The target is a DUF4240 domain-containing protein from Pasteurellaceae.

Target sequence: MWSIYKEDHSDLNFAIGCLYCDAINMDEFKSWIEMVVLNLKSEDIPMYIYDLLDFDGELYHISKLIGFDIINDLSESEEYSIYGIAYLRNNPIYECPIGKDKAIMVLDSNREVLERFKRFFPFVDIKFPR

Starting minibinder, 75 residues: PSAEERFLLGVRADIPAFFDRYRAELEAALAEVRRTGASEERARELESELVRLPRAKEKVRALFERKLREAAARS

A model of the two together, with the target as the first chain:
Amino acid sequence: MWSIYKEDHSDLNFAIGCLYCDAINMDEFKSWIEMVVLNLKSEDIPMYIYDLLDFDGELYHISKLIGFDIINDLSESEEYSIYGIAYLRNNPIYECPIGKDKAIMVLDSNREVLERFKRFFPFVDIKFPR
Amino acid sequence: PSAEERFLLGVRADIPAFFDRYRAELEAALAEVRRTGASEERARELESELVRLPRAKEKVRALFERKLREAAARS
């Protein structure tokens, strides 16, 4: 079950946060959308999810497709942890408020963020610290 | 067929019934809004959803066909 609804969308916000922080790219985000469609009953899938399957626009246009305002429930440390994931993946990062060493340190303090990331994006290869 | 293939076949078989049911629900909701003279905005929203529905159905169908081809190639 995914929290992807107007009144309860913390999972949607996490996936968008990963995209915003460059921990995933748009193709990987759409792969998560496909996973949502494949793993939920059709009656449980909001219509906007189908619109996202072939979305080909800029990140700032996503909210218009969704049709409701996204409430950001991620803390600063959770966002820093997501940047840590982007650094572990060696992704180019457009704009990061902290350096690599700090982002990875914060991620180590918030390993639940890494576990959540792996649940969302099991198709992503990520090298873990031991 | 693999467990993955059986699952995908089952969902694919449900796609037409789901979209038919959802279309009927939208049509009924639109008819009620028009009958009561309620919100013009709500009526336009329902009309927009109805227009988008055939494309959404095709996107879902295409996704499941692709996933079935991939699963068959692995088995």
């Amino acid at each position: 079950m995914w929290s992807i609804y107007k009144e309860d969308h913390s999972d949607l916000n996490f996936a968008i946060g990963c995209l915003y922080c460059d921990a995933i790219n748009m193709d990987e985000f759409k792969s998560w959308i496909e996973m949502v469609v494949l793993n939920l009953k059709s009656e449980d899938i909001p219509m906007y999810i189908y619109d996202l399957l072939d979305f080909d626009g800029e990140l700032y246009h996503i909210s218009k497709l969704i049709g409701f305002d996204i409430i950001n429930d991620l803390s600063e440390s959770e966002e820093y942890s997501i940047y840590g994931i982007a650094y572990l993946r060696n992704n180019p990062i457009y704009e990061c408020p902290i350096g690599k060493d700090k982002a990875i340190m914060v991620l180590d303090s918030n390993r639940e963020v890494l576990e959540r990331f792996k649940r969302f994006f099991p198709f992503v290869d990520i090298k873990f610290p031991r | 067929p693999s467990a993955e293939e059986r699952f995908l076949l089952g969902v694919r078989a449900d796609i037409p019934a789901f979209f038919d049911r959802y279309r009927a629900e939208l049509e009924a909701a639109l008819a009620e809004v028009r009958r009561t003279g309620a919100s013009e905005e709500r009526a336009r929203e329902l009309e927009s959803e109805l227009v988008r529905l055939p494309r959404a159905k095709e996107k879902v169908r295409a996704l499941f066909e692709r996933k079935l081809r991939e699963a068959a190639a692995r088995s």

Every effect described here rests on a computer model's assessment of the interface, so structures and outcomes alike are predicted rather than measured.

## Arg52 to lysine

Q: Is the R52K variant predicted to bind better than its parent, the best design so far?

A: No, it is predicted to be worse. Arg52, on the binder's second helix, forms a salt bridge with the target's Asp51. Lysine keeps the charge but lacks arginine's broad, flat guanidinium group. The variant cannot be placed reliably on the target, though the result suggests that positive charge alone is not enough here.

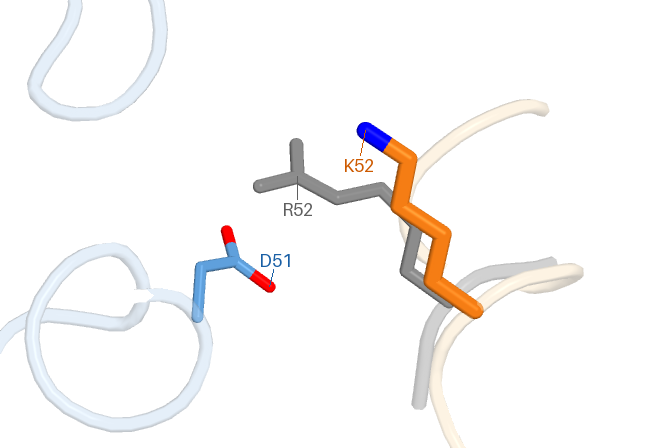
R52K laid onto the parent's pose, with the old side chain in gray, the new one in orange and the target's Asp51 in blue. Each close-up shows one of several predicted models, with close polar atoms joined by dashes; the text follows the consensus of the predictions, so the two can differ.

## Leu53 to phenylalanine

Q: Which better describes L53F in the model: a stronger binder than the parent, or a weaker one?

A: Neither; its predicted binding is equivalent. Leu53, on the binder's second helix, rests against the target's Met47. Phenylalanine is bulkier but still hydrophobic, which may be why it is tolerated, although its placement is uncertain. Leucine stays.

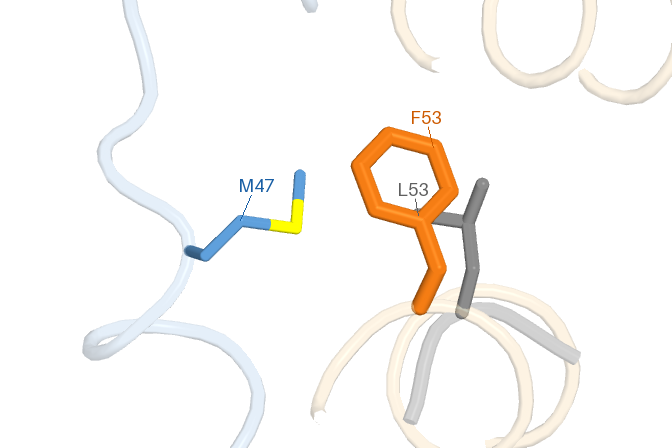
L53F beside the target's Met47.

## Ala56 to glutamate

Q: Does the A56E variant gain or lose predicted affinity?

A: It loses predicted affinity. Ala56, on the binder's second helix, sits against the target's Tyr50. The model offers no dependable arrangement for the variant, but a long, charged side chain plausibly fits poorly where a methyl group meets an aromatic ring.

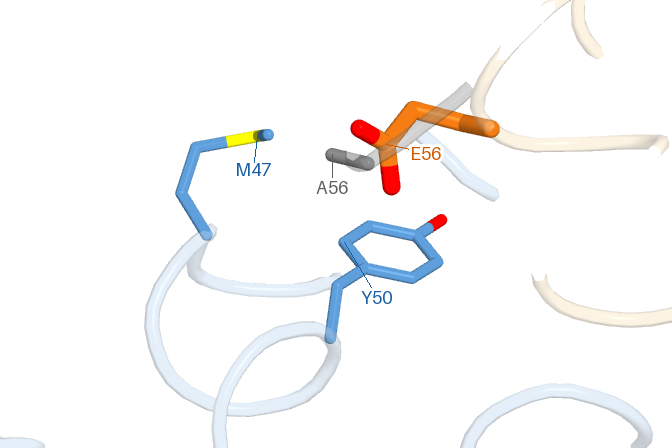
A56E with the target's Met47 and Tyr50.

## Phe7 to valine

Q: Is F7V expected to be the better binder?

A: No, it is predicted to be comparable. Phe7, on the binder's first helix, leans on the target's Leu38. The shorter valine makes no consistent target contact, but the binder's Leu63 now reaches that same leucine, perhaps compensating. The parent keeps Phe7.

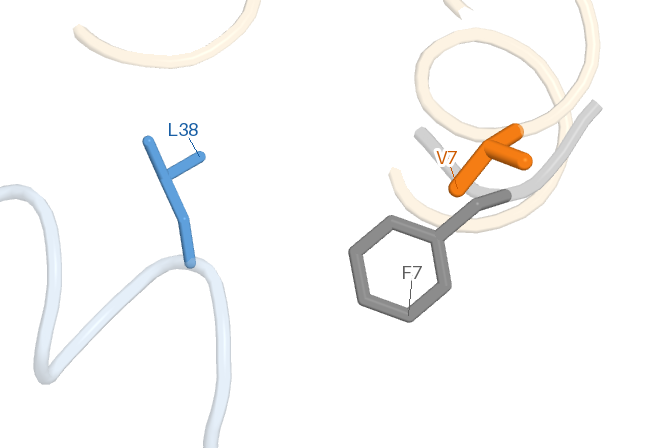
F7V near the target's Leu38.

## Ala24 to arginine

Q: Is A24R modelled as a stronger binder or a weaker one?

A: Neither; modelled binding is about the same. Ala24, on the binder's first helix, has no lasting contact with the target, so there may be little to disturb. The variant's pose is too uncertain to say what arginine does, and the replacement is not kept.

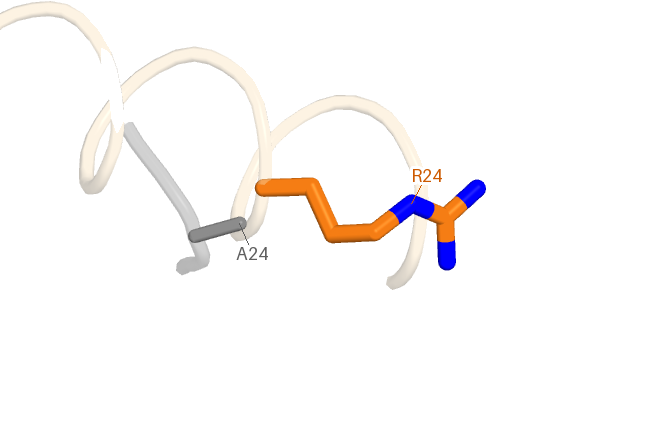
A24R, with no target residue close enough to be drawn.

## Arg52 to histidine

Q: Does predicted affinity rise or fall with R52H?

A: It falls in the prediction. Histidine is shorter than arginine and mostly uncharged at neutral pH, so it is unlikely to maintain the binder's salt bridge to the target's Asp51. The starting design may depend on that link, but without a trustworthy pose this remains an inference.

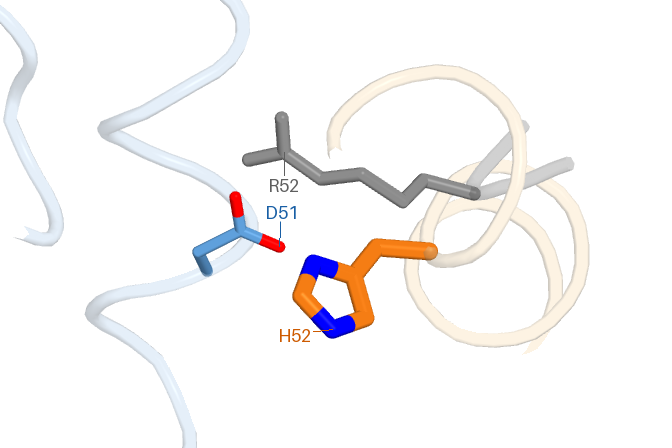
R52H with the target's Asp51.

## Tyr22 to histidine

Q: Is the Y22H variant predicted to outdo the parent?

A: Yes, it is predicted to bind better. Tyr22, on the binder's first helix, lies against the target's Met47. Histidine only grazes the target's Glu43 and Met47, while the binder's Glu49 gains contact with that methionine. The smaller, more polar ring may let the surfaces settle together more comfortably. Y22H becomes the parent.

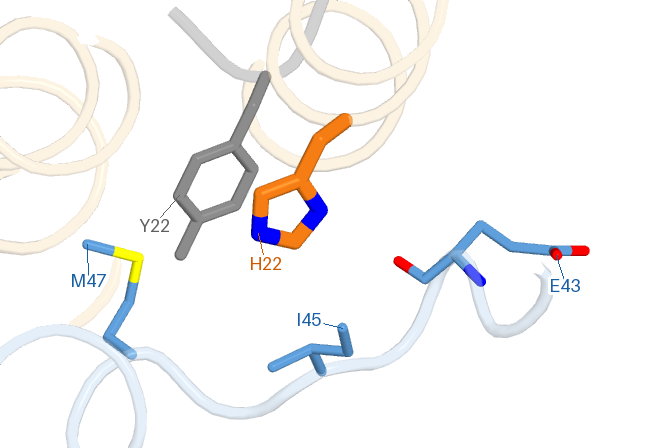
Y22H among the target's Glu43, Ile45 and Met47.

## Glu49 to glutamine

Q: Should we expect stronger or weaker binding from E49Q?

A: Predicted binding is far weaker. Glu49, on the binder's second helix, touches the target's Met47 in the parent. Glutamine is nearly the same size but neutral, and the model cannot position the variant with confidence. That packing contact does not explain so large a drop.

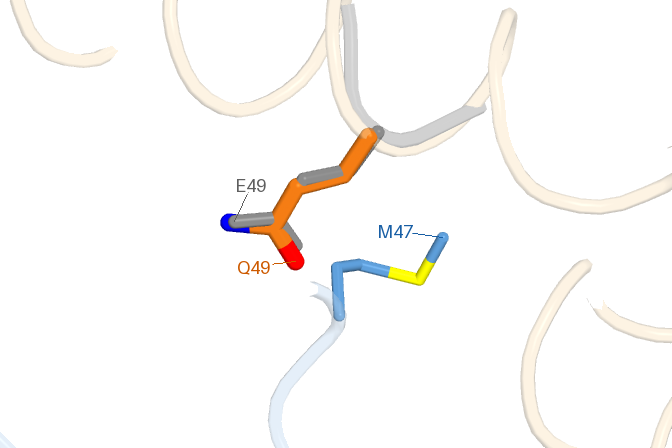
E49Q laid onto the parent's pose, beside the target's Met47.

## Arg52 to aspartate

Q: Does the R52D variant gain or lose computed affinity?

A: It loses a great deal of computed affinity. In this parent, the binder's Arg52 lies along the target's Met47 and pairs with its Asp51. The new geometry is unresolved, but aspartate would put a negative charge near another one, making repulsion a likely contributor.

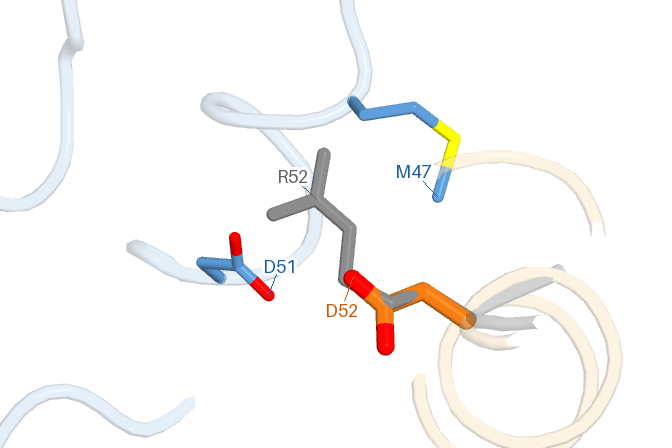
R52D laid onto the parent's pose, with the target's Met47 and Asp51.

## Phe64 to valine

Q: Does the model make F64V the better binder?

A: Yes, it is predicted to be far better. Phe64, on the binder's second helix, presses against the target's Leu38, which valine only brushes. The binder's first helix changes its contacts too: Phe7 and Leu8 pick up the target's Leu38, Phe18 shifts its packing from the target's Ser42 to Lys41, and Phe19 leaves the target's Tyr50.

Removing a bulky ring may let the whole binder seat better, even though position 64 itself touches less. The parent is now Y22H+F64V.

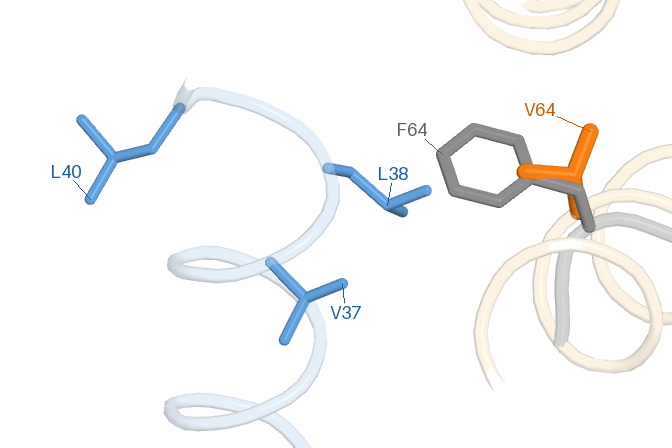
F64V with the target's Val37, Leu38 and Leu40.

## Leu53 to threonine

Q: Which is L53T predicted to be, a stronger binder or a weaker one?

A: A weaker one, by prediction. The binder's Leu53 nestles against the target's Met47, which the smaller, more polar threonine scarcely reaches. The binder's Phe7 and Leu8 also let go of the target's Leu38. Its Phe18 trades a backbone hydrogen bond to the target's Ser42 for packing there, and its Phe19 returns to the target's Tyr50.

Much of the preceding rearrangement is thus undone. Since phenylalanine is tolerated in the starting design, position 53 seems to need hydrophobic bulk.

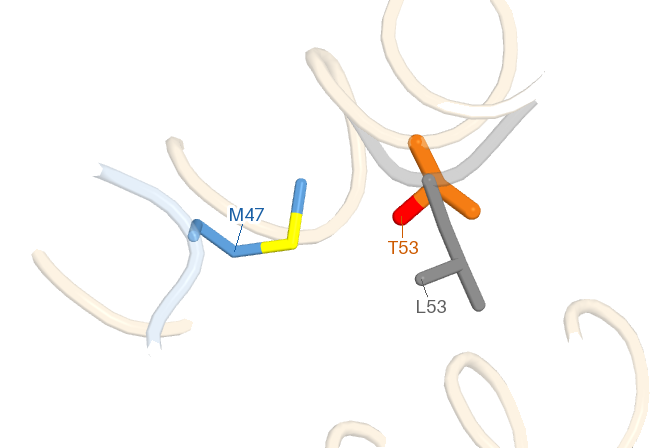
L53T next to the target's Met47.

## Phe18 to aspartate

Q: Is the F18D variant expected to gain or lose affinity?

A: It is expected to gain affinity. Phe18, on the binder's first helix, rests on the target's Lys41 and makes a backbone hydrogen bond to its Ser42. Aspartate fits against both residues and hydrogen bonds to the serine's backbone and side chain. A small hydrogen bond acceptor probably suits this polar patch better than an oily ring does. Y22H+F64V+F18D becomes the parent.

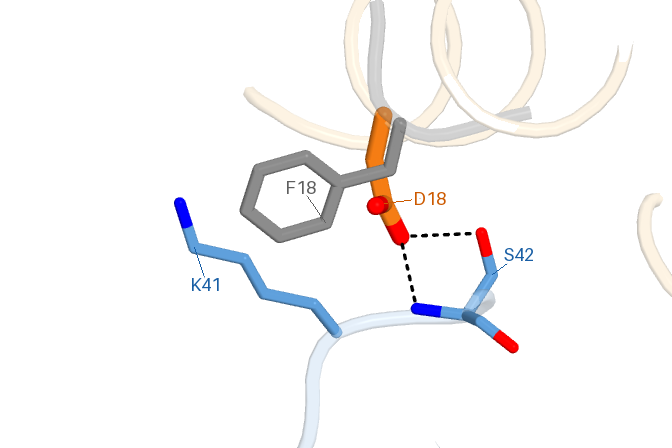
F18D with the target's Lys41 and Ser42.

## Glu49 to lysine

Q: Is E49K predicted to be the better binder here?

A: No, it is predicted to be comparable. The binder's Glu49 sits against the target's Met47, whereas lysine only skims it, and the binder's Lys59 loses its salt bridge to the target's Asp51. This parent apparently needs no negative charge at position 49. E49Q belongs to an earlier parent, which may matter, but the contacts leave the contrast unexplained. Glutamate stays.

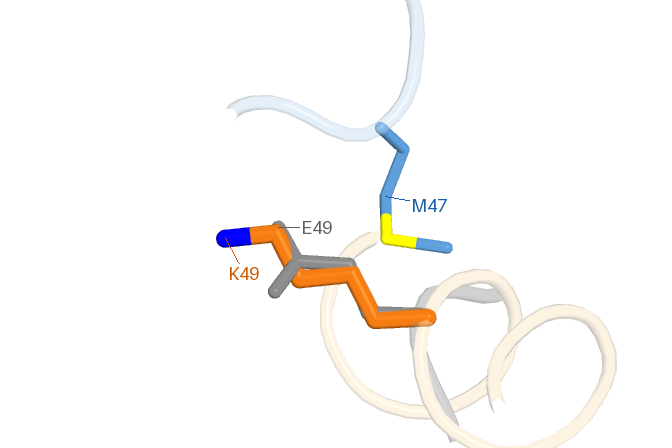
E49K beside the target's Met47.

## Val64 to leucine

Q: Does V64L come out of the model as a stronger binder or a weaker one?

A: Neither; computed binding is equivalent. Leucine makes fuller contact with the target's Leu38 than valine does, while the binder's Leu8 loses touch with that residue. The two changes may cancel, and either aliphatic side chain seems acceptable. The parent retains valine.

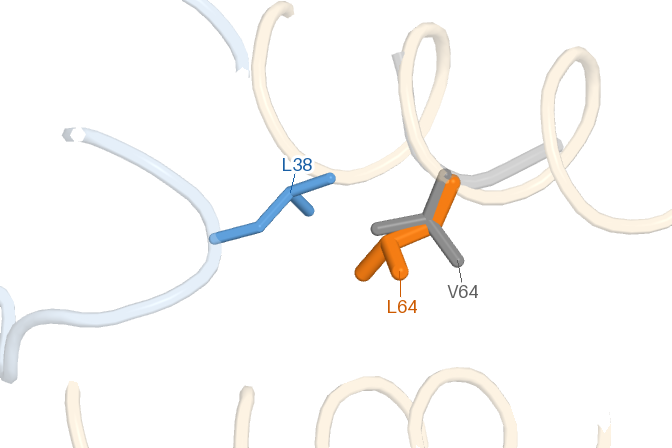
V64L near the target's Leu38.

## Phe19 to tyrosine

Q: Does F19Y raise or lower predicted affinity?

A: Neither; predicted affinity is essentially unchanged. Both rings, on the binder's first helix, lie against the target's Ser42, and tyrosine adds a hydrogen bond to the target's Tyr50. Meanwhile the binder's Lys59 loses its salt bridge to the target's Asp51, and the binder's Leu63 parts from the target's Val37. These losses may offset the new bond. Phe19 stays.

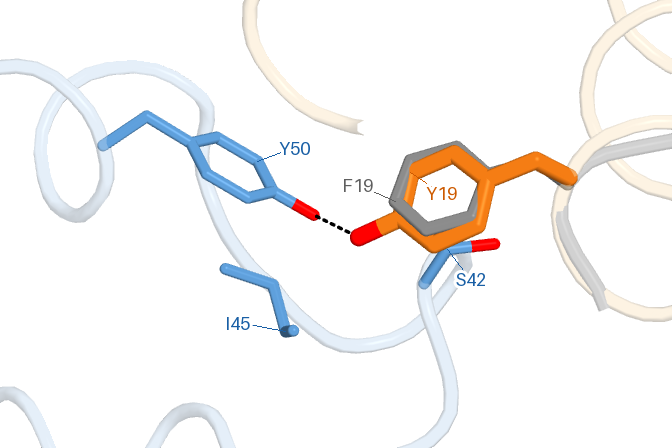
F19Y among the target's Ser42, Ile45 and Tyr50.

## Lys67 to threonine

Q: Is the K67T variant expected to improve on the parent?

A: No, its expected binding is similar. Lys67, on the binder's second helix, lies against the target's Glu34 and forms a salt bridge with it. Threonine makes only glancing contact with the target's Leu38. The binder's Arg66 also pairs with that glutamate, which may make the lysine dispensable. The parent is unchanged.

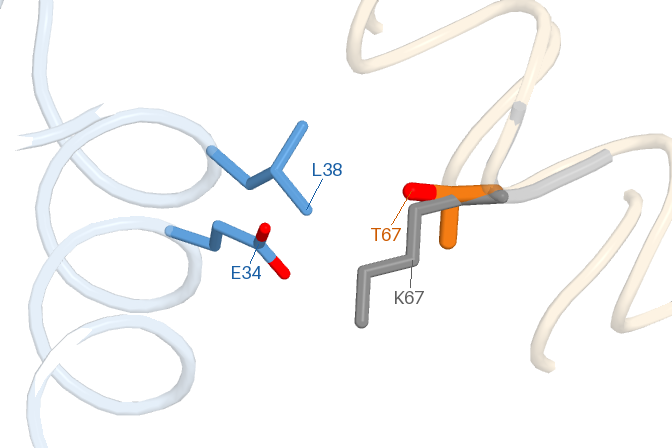
K67T with the target's Glu34 and Leu38.

## His22 to glutamine

Q: Is predicted binding stronger or weaker with H22Q?

A: Neither; the two are predicted to bind about equally. In this parent, the binder's His22 contacts the target's Ser42 and Glu43 and hydrogen bonds to the serine's backbone and side chain. Glutamine keeps the packing without those bonds, suggesting that fit matters more here than hydrogen bonding. Histidine is retained.

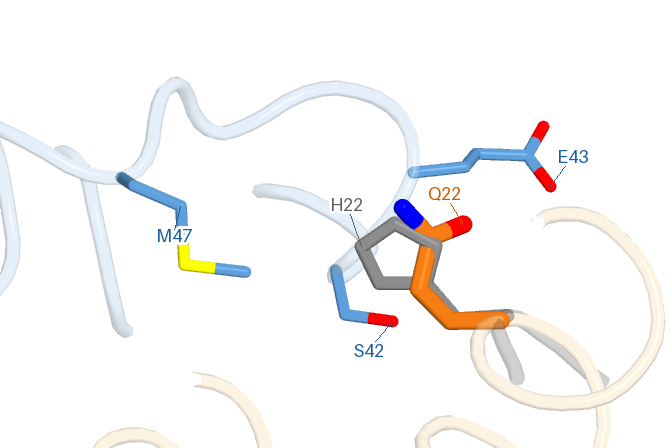
H22Q with the target's Ser42, Glu43 and Met47.

## Arg52 to glutamine

Q: Does the R52Q variant gain or lose modelled affinity?

A: Neither; modelled affinity holds about level. Glutamine preserves the binder's contact with the target's Met47 but gives up the salt bridge to its Asp51. The bridge therefore looks optional in this parent. Glutamine may fit better than lysine, histidine or aspartate, or the improved interface may be more forgiving. Because the parents differ, these variants cannot settle which. Arg52 stays.

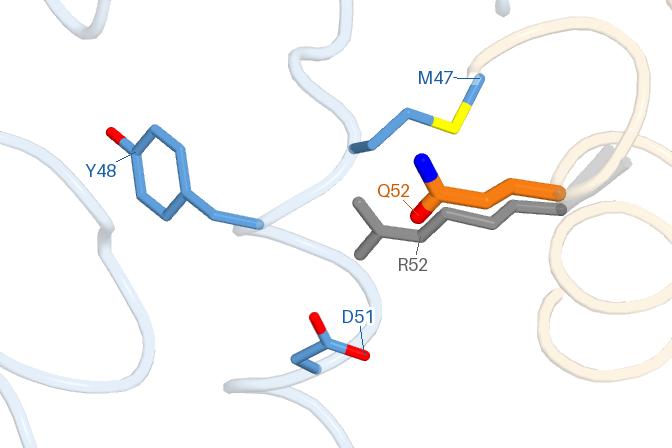
R52Q with the target's Met47, Tyr48 and Asp51.

## Glu25 to serine

Q: Is E25S predicted to bind better than the parent?

A: No, it is predicted to be comparable. Glu25, on the binder's first helix, sits near the target's Glu43, another negative charge. Serine removes that pairing and has no persistent target contact. Any repulsion is probably mild, perhaps screened by water, and the replacement is not carried forward.

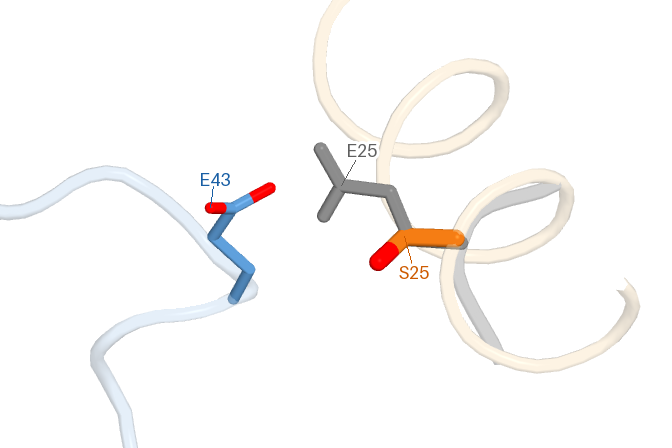
E25S near the target's Glu43.

## What this target wants from a binder

The best design overall is Y22H+F64V+F18D, which is predicted to bind far better than the start and has a confidently modelled interface.

Final sequence: PSAEERFLLGVRADIPADFDRHRAELEAALAEVRRTGASEERARELESELVRLPRAKEKVRALVERKLREAAARS

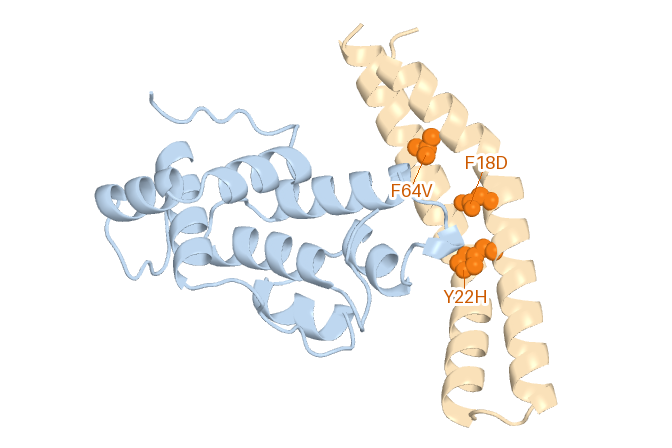
The final complex, with the target in pale blue, the binder in pale orange and the side chains changed by Y22H+F64V+F18D as orange spheres.

The predictions favor hydrophobic side chains of suitable size. The binder's Phe7, Leu8, Val60 and Leu63 cover the target's Val37 and Leu38, and nearby binder position 64 does better with valine or leucine than with phenylalanine. The binder's Ala56 and Val60 meet the target's Tyr50, with small alanine preferred to glutamate at 56. At binder position 53, near the target's Met47, leucine or phenylalanine is acceptable and threonine is best avoided.

Around the target's Lys41, Ser42 and Glu43, the predictions favor polar partners at two binder positions: aspartate over phenylalanine at 18, and histidine or glutamine over tyrosine at 22. Between them, position 19 accepts phenylalanine or tyrosine.

Positive residues on the binder's second helix face the target's acidic ones: Arg52 pairs with Asp51, Arg55 with Asp54, Lys59 with both, and Arg66 and Lys67 with Glu34. In the final design, the bridge from either Arg52 or Lys67 can go at little predicted cost. Still, the predictions favor keeping the binder's Arg52 and Glu49, and especially avoiding aspartate at 52 and glutamine at 49, which bring the largest computed losses in an earlier parent.